Redesign of a minibinder against a Sphingobacterium PqqD family protein

Target sequence: MKIRSELTLRKIGDDYLIVEPDQGMVDFSRVFSLNHTAAYLFTQLQGKEFEMESAQMLLKERYGITEDVADRDSKTIIGLFRKENLLYP

Starting binder, 94 residues: SLTAEEKEAARKGIQKFEDENGEKKSKAGMEFFIKVFERMVNHILNEKDKKKQREDAEFLLPVLKKNAKIFEKEPEIKKRHEDLVAKLEKLLAQ

Modelled complex:
């Protein structure tokens, strides 16, 4: 899996937005609000070929949660990335 | 570690995002997004680094304008959105 390299994550205060750059004009209709956890995974995994286990380990190490919680939360977040076409096909 | 409040906020953000993509935006969904925008605008207005303040406002203003239709069916939320746009426009006119 790989997160699309053209996507831009912008942090303003404690809030995170992902914006897809347009093809000559800015199309801000493709804006996604991310929580802190989803934003962390996005920043660590963008630019890398990764497997689900990489996302699980990132959450486990960052937040000190159990393997079961890390597995559930990483699958939820990566599933959202896929659903919203933030990953390459 | 994540608090229970932080975990619940993550789950709520996921649900509202899905509602936006497939159905009419609910009032709860509109409230979620207007609160995100309000926090961001308030952060920008309080930013002491004037270069960073202007850069963030120049980024966020087009985002607000393009997403105005999200709030059209709720007059009170629509007014809050219009007030945020006006605040950023005033800042950038300086």
């Amino acid at each position: 899996m790989k997160i699309r390299s053209e996507l831009t994550l912008r942090k303003i205060g404690d809030d995170y937005l992902i914006v897809e750059p347009d093809q000559g004009m800015v199309d801000f209709s493709r804006v996604f609000s991310l929580n802190h956890t989803a934003a962390y995974l996005f920043t660590q995994l963008q630019g890398k070929e990764f497997e689900m286990e990489s996302a699980q380990m990132l959450l486990k190490e960052r937040y000190g949660i159990t393997e079961d919680v890390a597995d559930r939360d990483s699958k939820t977040i990566i599933g959202l990335f896929r659903k919203e076409n933030l990953l390459y096909p | 570690s994540l608090t229970a409040e932080e975990k619940e906020a993550a789950r709520k953000g996921i649900q509202k995002f899905e509602d936006e993509n497939g159905e009419k935006k609910s009032k709860a969904g509109m409230e979620f997004f207007i609160k995100v925008f309000e926090r961001m605008v308030n952060h920008i207005l309080n930013e002491k680094d004037k270069k960073k303040q202007r850069e963030d406002a120049e980024f966020l203003l087009p985002v607000l304008k393009k997403n105005a239709k999200i709030f059209e069916k709720e007059p009170e939320i629509k007014k809050r959105h219009e007030d945020l746009v006006a605040k950023l426009e005033k800042l950038l006119a300086q």

The site spanned the target's strands and a neighbouring helix. The starting binder's second and third helices covered target Ile12, Leu17 and Val19, with salt bridges from binder Arg39 to target Asp15 and from binder Asp56 to target Arg10. On a short binder strand, Ile14 lay against target Leu80. All structures and outcomes here were computed, and none was measured. Each mutant was made from the current lead, initially the starting binder, and compared with it.

1. Swapping Leu60 to Lys was predicted to be strongly deleterious. In the binder's third helix, the leucine had only grazed target Ile12 and Leu17. The mutant gave no reliable pose, so the cause was uncertain, but a charge may have been costly beside these hydrophobic side chains.

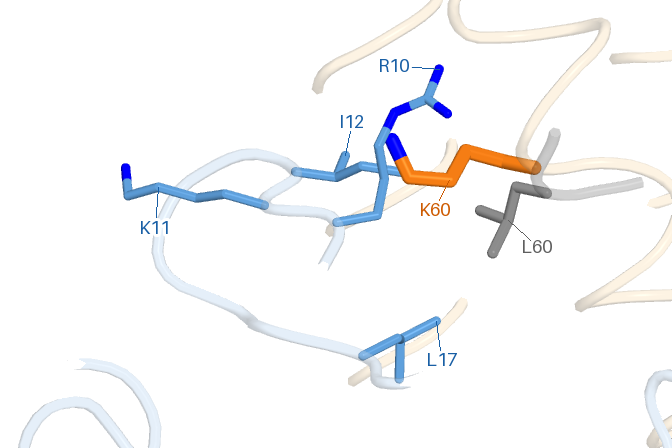
Leu60 to Lys, overlaid on the earlier pose near target Arg10, Ile12 and Leu17, with the old side chain gray, the new one orange and target residues blue. These views use one predicted model apiece and draw its polar contacts as dashes; a bond that most other predictions lack is treated as absent in the text.

2. With Glu18 to His and Phe59 to Lys, predicted binding was much weaker. Loop position 18 made no stable contact either way. Third-helix Phe59 had covered target Arg10, Ile12 and Val19, whereas the lysine kept only Arg10, and the pose shifted. Like-charge repulsion and lost hydrophobic cover were plausible causes, though the swaps were not separated.

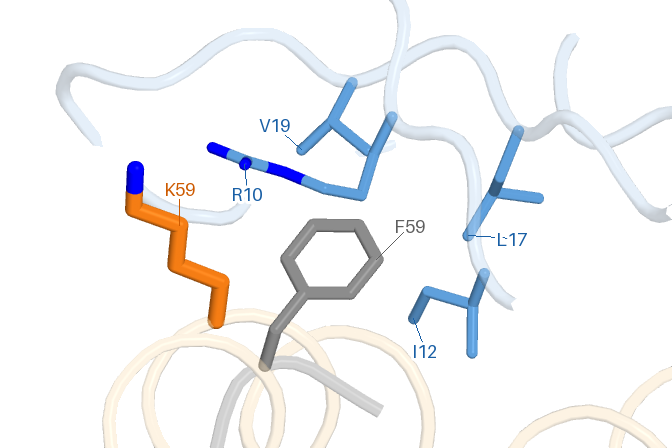
Phe59 to Lys, with target Arg10, Ile12, Leu17 and Val19.

3. Asn21 to Asp with Phe32 to Glu was predicted to be neutral. Loop position 21 had no consistent partner before or after, and second-helix Phe32 gave up only a glancing touch on target Ser33. Neither side chain appeared to contribute much, and the lead stayed unchanged.

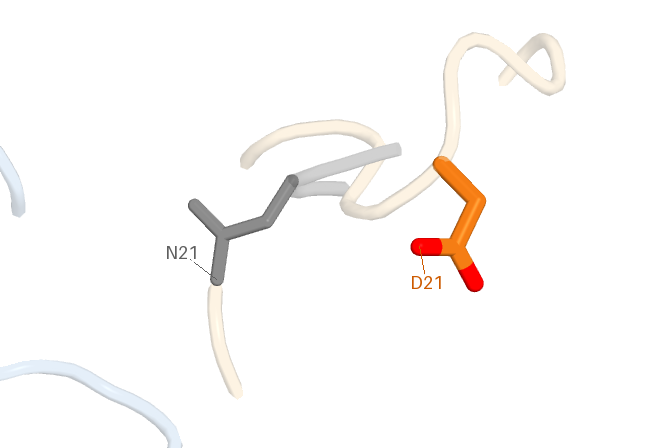
Asn21 to Asp, with the old binder overlaid on the new pose and no target residue near enough to draw.

4. Phe32 to Lys ranked about level with the lead and was not kept. The faint contact with target Ser33 disappeared, while a shift in pose brought binder Phe17 against target Leu34 and Leu80. Tolerance of either charge suggested that position 32 was peripheral in this design.

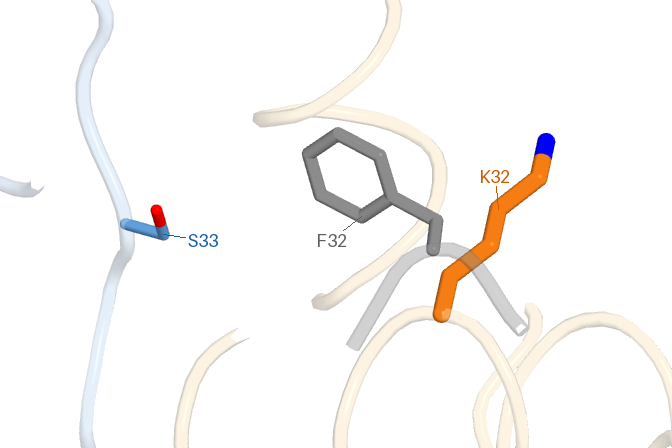
Phe32 to Lys, with target Ser33.

5. Ala10 to Gly with Ile44 to Tyr was predicted to impair binding severely. First-helix Ala10 had lacked a stable contact, while second-helix Ile44 had rested on target Ile12. No dependable pose emerged. Glycine could have loosened its helix, or the larger tyrosine could have crowded the Ile12 patch.

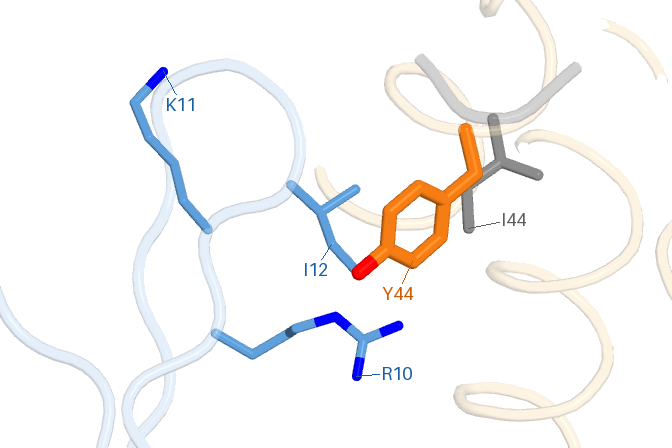
Ile44 to Tyr, overlaid on the earlier pose near target Arg10, Lys11 and Ile12.

6. Arg39 to Met ranked far lower. From the second helix, the arginine had both packed against target Asp15 and formed a salt bridge with it. Methionine offered length without charge, and the complex could not be modelled with confidence, suggesting that the charge pair helped anchor the binder.

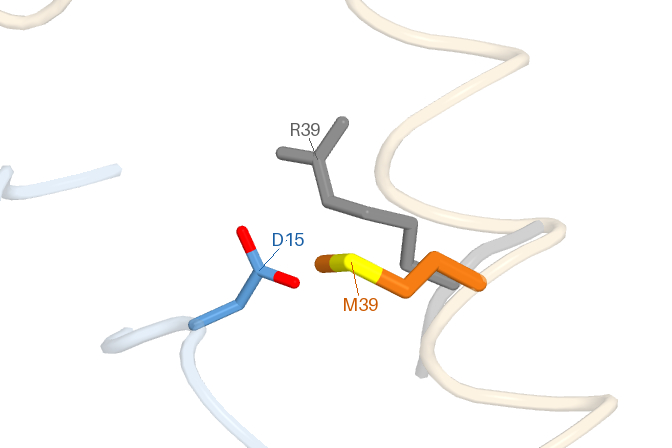
Arg39 to Met, overlaid on the earlier pose beside target Asp15.

7. Val36 to Asn was predicted to diminish binding. The second-helix valine had packed on target Asp15, and the asparagine hydrogen-bonded to target Ser33 instead. Binder Asp56 and Phe59 also lost touch with target Ile12, although Leu60 gained it. The new bond apparently did not repay the disturbed packing.

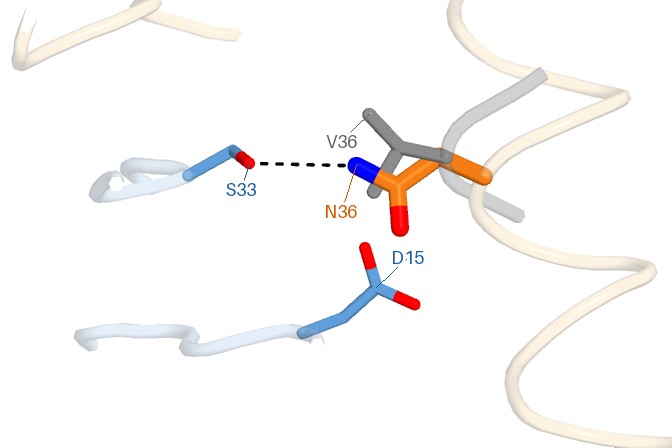
Val36 to Asn, with target Asp15 and Ser33.

8. Phe59 to Tyr was predicted to be beneficial and became the current lead. The ring stayed on target Arg10 and Ile12 but left Val19, and binder Ile14 gained contact with target Phe32. Tyrosine preserved a broad aromatic face, but no hydrogen bond appeared for its hydroxyl, so the contacts did not clearly explain the gain.

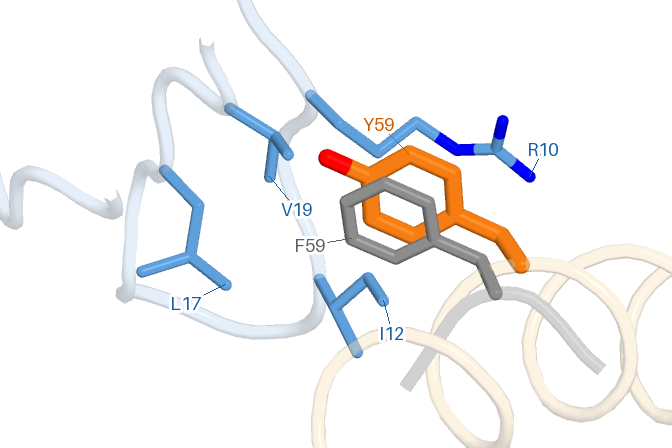
Phe59 to Tyr, with target Arg10, Ile12, Leu17 and Val19.

9. Lys16 to Pro left predicted binding essentially unchanged and was not adopted. At this binder strand position, proline retained the packing on target Phe32 and Glu84 but gave up a salt bridge to Glu84. That charge pair therefore seemed dispensable.

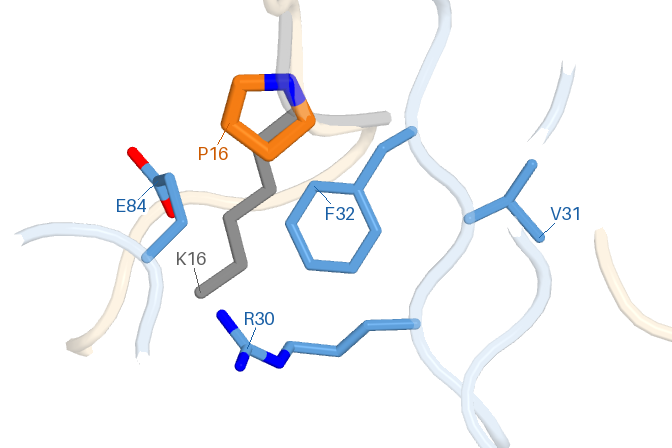
Lys16 to Pro, with target Arg30, Val31, Phe32 and Glu84.

10. For Tyr59 to His, predicted binding was far weaker. Histidine hydrogen-bonded to target Arg10 and touched Val19, but it lost Ile12 and the pose moved. The smaller, more polar ring probably could not cover that hydrophobic residue as phenylalanine and tyrosine had.

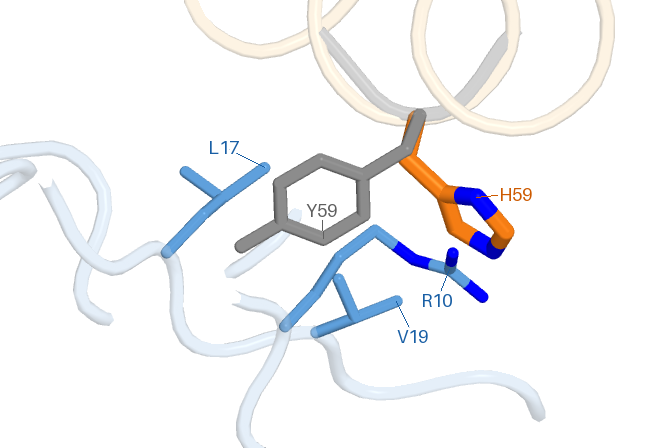
Tyr59 to His, with the old binder overlaid on the new pose near target Arg10, Leu17 and Val19.

11. Ile14 to Val with Glu18 to Leu ranked lower. On the binder strand, valine kept target Leu34 and Leu80 but lost Phe32. Leucine found no lasting partner where Glu18 had brushed target Arg30 and Val31, and binder Tyr59 slipped off target Ile12. The thinner packing could not be assigned to either swap.

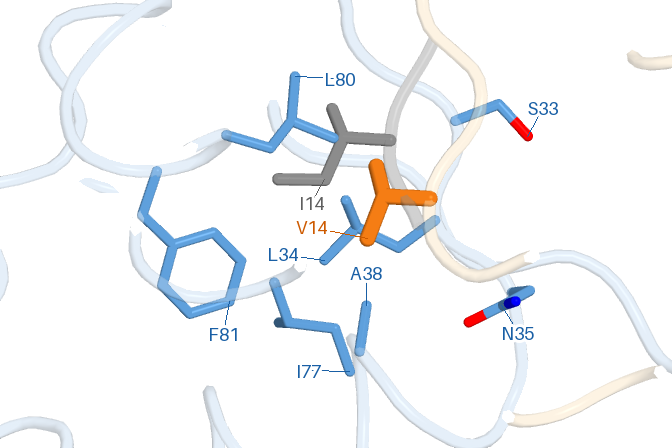
Ile14 to Val, with target residues including Leu34, Ile77, Leu80 and Phe81.

12. Leu2 to Tyr with Ile14 to Val was predicted to boost binding, and both swaps entered the lead. Near the binder's N terminus, Tyr2 kept the leucine's contacts with target Tyr63 and Ile65, added Val69 and Asp73, and hydrogen-bonded to Asp73. Val14 now reached target Phe81 as well as Phe32, Leu34 and Leu80, and binder Ala10 settled on target Asp73 and Thr76. A hydroxyl-tipped ring plausibly suited this mix of nonpolar and acidic surface. Valine had appeared in both a worse and a better mutant, so its own effect remained unresolved.

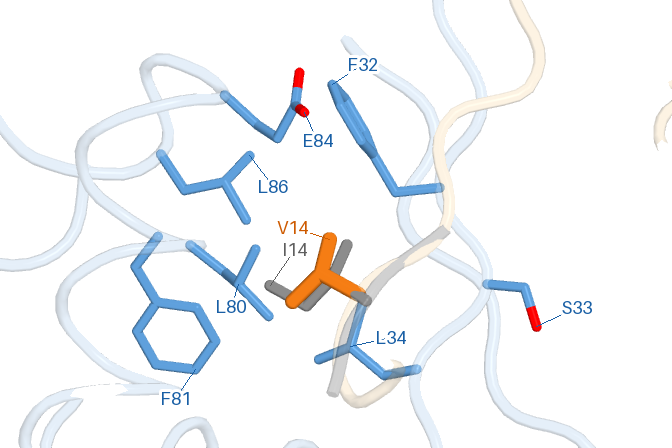
Ile14 to Val, with target residues including Phe32, Leu34, Leu80 and Phe81.

13. Val36 to Lys was predicted to be deleterious. Lysine kept the packing on target Asp15 and added a salt bridge to it and a hydrogen bond to target Ser33. However, binder Phe32 lost target Ser33, and binder Asp19 lost target Phe28. As with asparagine, polar bonds seemed a poor trade for a compact nonpolar side chain.

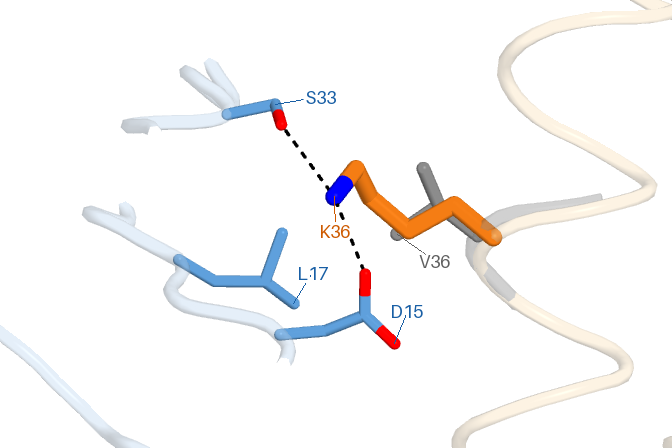
Val36 to Lys, with target Asp15, Leu17 and Ser33.

14. Gly13 to Asp with Phe33 to Thr ranked much lower. Loop residue Gly13 had bonded backbone to backbone with target Asn35, and aspartate added hydrogen bonds to target His36 and Thr37. In the second helix, threonine lost the phenylalanine's contact with target Ser33. The pose shifted, and binder Tyr2 left target Ile65 and Asp73 for Arg62. Either swap might have caused this rearrangement.

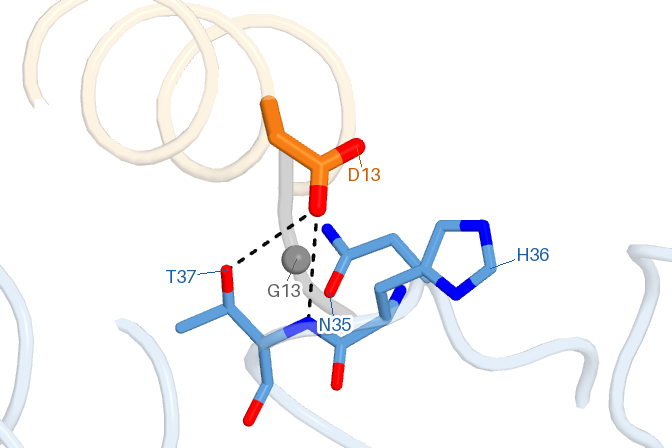
Gly13 to Asp, with the old binder overlaid on the new pose near target Asn35, His36 and Thr37.

15. Ile44 to Arg with Lys66 to Arg was predicted to diminish binding sharply. Ile44 had contacted target Ile12, and third-helix Lys66 had contacted target Ser29. The mutant had no trustworthy pose. Placing a charge against Ile12 was the likelier problem, since the other swap was conservative, but neither was tested alone.

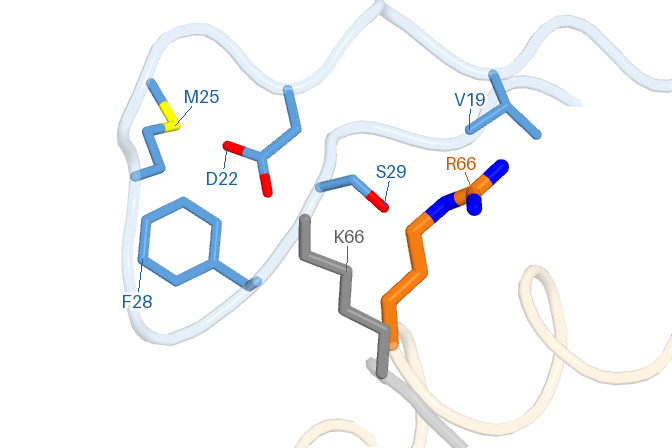
Lys66 to Arg, overlaid on the earlier pose near target Val19, Asp22, Phe28 and Ser29.

16. With Phe17 to Leu and Glu18 to Gln, predicted binding was stronger, and the pair joined the lead. In the loop after the binder strand, leucine preserved both the backbone bond and the packing with target Val31. Where glutamate had no stable contact, glutamine lay on target Arg30 and hydrogen-bonded to the backbone of target Ser29 and Val31. Binder Val63 also reached target Val31. An amide can donate hydrogen bonds that a carboxylate cannot, which may have helped, although the credit belonged to the pair.

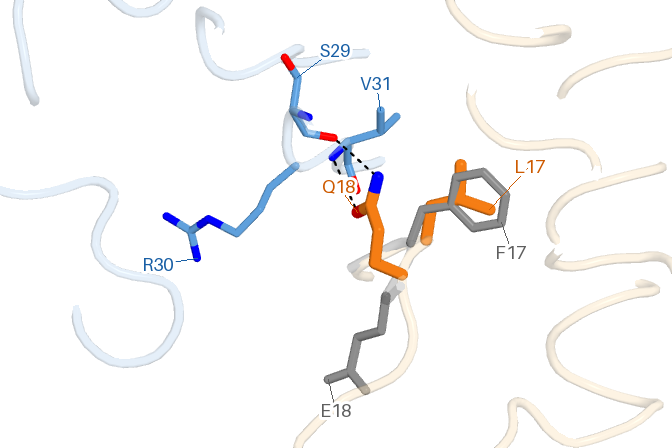
Phe17 to Leu and Glu18 to Gln, with target Ser29, Arg30 and Val31.

17. Ser1 to Ile with Tyr59 to Glu was predicted to impair binding greatly. The binder's first residue went from grazing target Tyr63 to a backbone bond with it. Glu59 formed a salt bridge with target Arg10 but lost Ile12, as lysine and histidine had. Despite the accompanying swap, the pattern suggested that covering Ile12 mattered more than matching Arg10's charge.

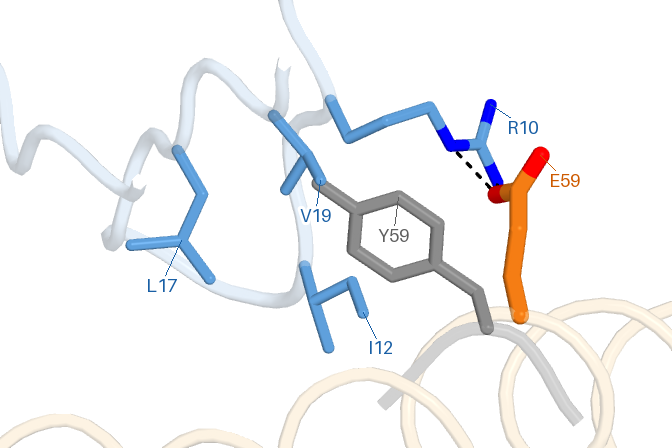
Tyr59 to Glu, with target Arg10, Ile12, Leu17 and Val19.

18. Phe32 to Ser with Phe33 to Asn ranked far below the lead. Both second-helix rings had packed on target Ser33, and neither replacement held a contact. Binder Gln18 also lost its bond to target Ser29. Earlier tolerance at position 32 pointed toward Phe33, which may also have supported the binder's fold, but this was not isolated.

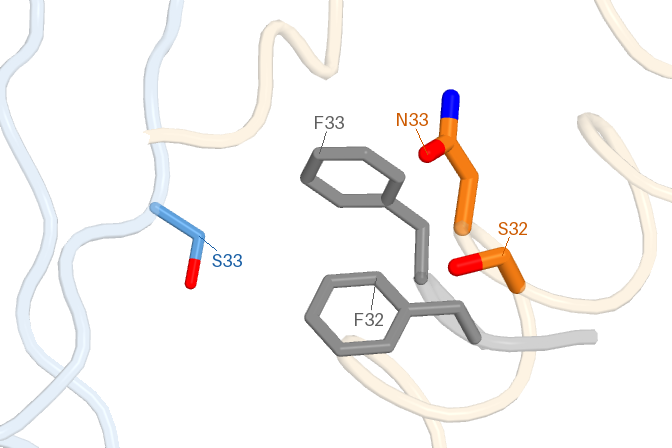
Phe32 to Ser and Phe33 to Asn, with target Ser33.

The best design was mutant 16, carrying Leu2 to Tyr, Ile14 to Val, Phe17 to Leu, Glu18 to Gln and Phe59 to Tyr. It ranked far higher than the starting binder, with a confidently predicted interface.

Final sequence: SYTAEEKEAARKGVQKLQDENGEKKSKAGMEFFIKVFERMVNHILNEKDKKKQREDAEYLLPVLKKNAKIFEKEPEIKKRHEDLVAKLEKLLAQ

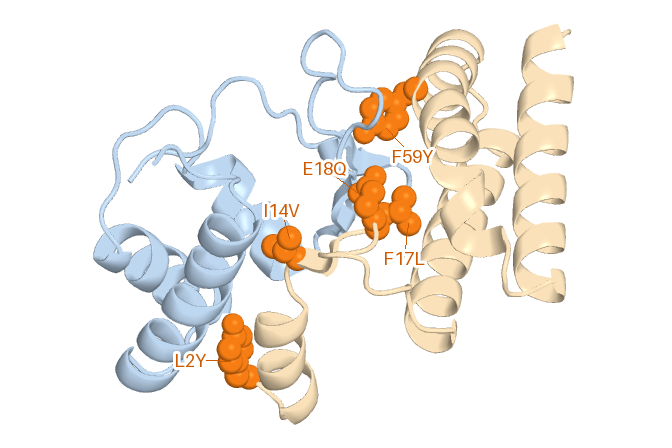
The final complex, with the target pale blue, the binder pale orange and side chains that differ from the start as orange spheres.

Overall, the predictions favored nonpolar cover over target Ile12, supplied by binder Met40, Ile44 and a large aromatic at 59, preferably tyrosine. Charged neighbours flanked this patch, with binder Arg39 pairing with target Asp15 and binder Asp56 with target Arg10. Position 36 did best with compact, nonpolar valine.

Along the target's Val31 to Asn35 stretch, the favored design paired backbones through binder Gly13, Gln15 and Leu17, with an amide at 18 bonding to the target backbone. Binder Val14 sat among target Phe32, Leu34, Leu80 and Phe81, and binder Tyr2 reached from target Tyr63 to Asp73. Support for positions 2, 14, 17 and 18 came only from paired swaps.

The predictions argued against removing Arg39's charge, putting lysine at 60, or using polar replacements for Val36 or charged or small polar ones for Tyr59. Replacing Ile44 or Phe33 also looked risky, though only in paired swaps. Binder positions 16, 21 and, in the starting design, 32 tolerated change. Extra hydrogen bonds and salt bridges were generally not rewarded when packing was lost to gain them.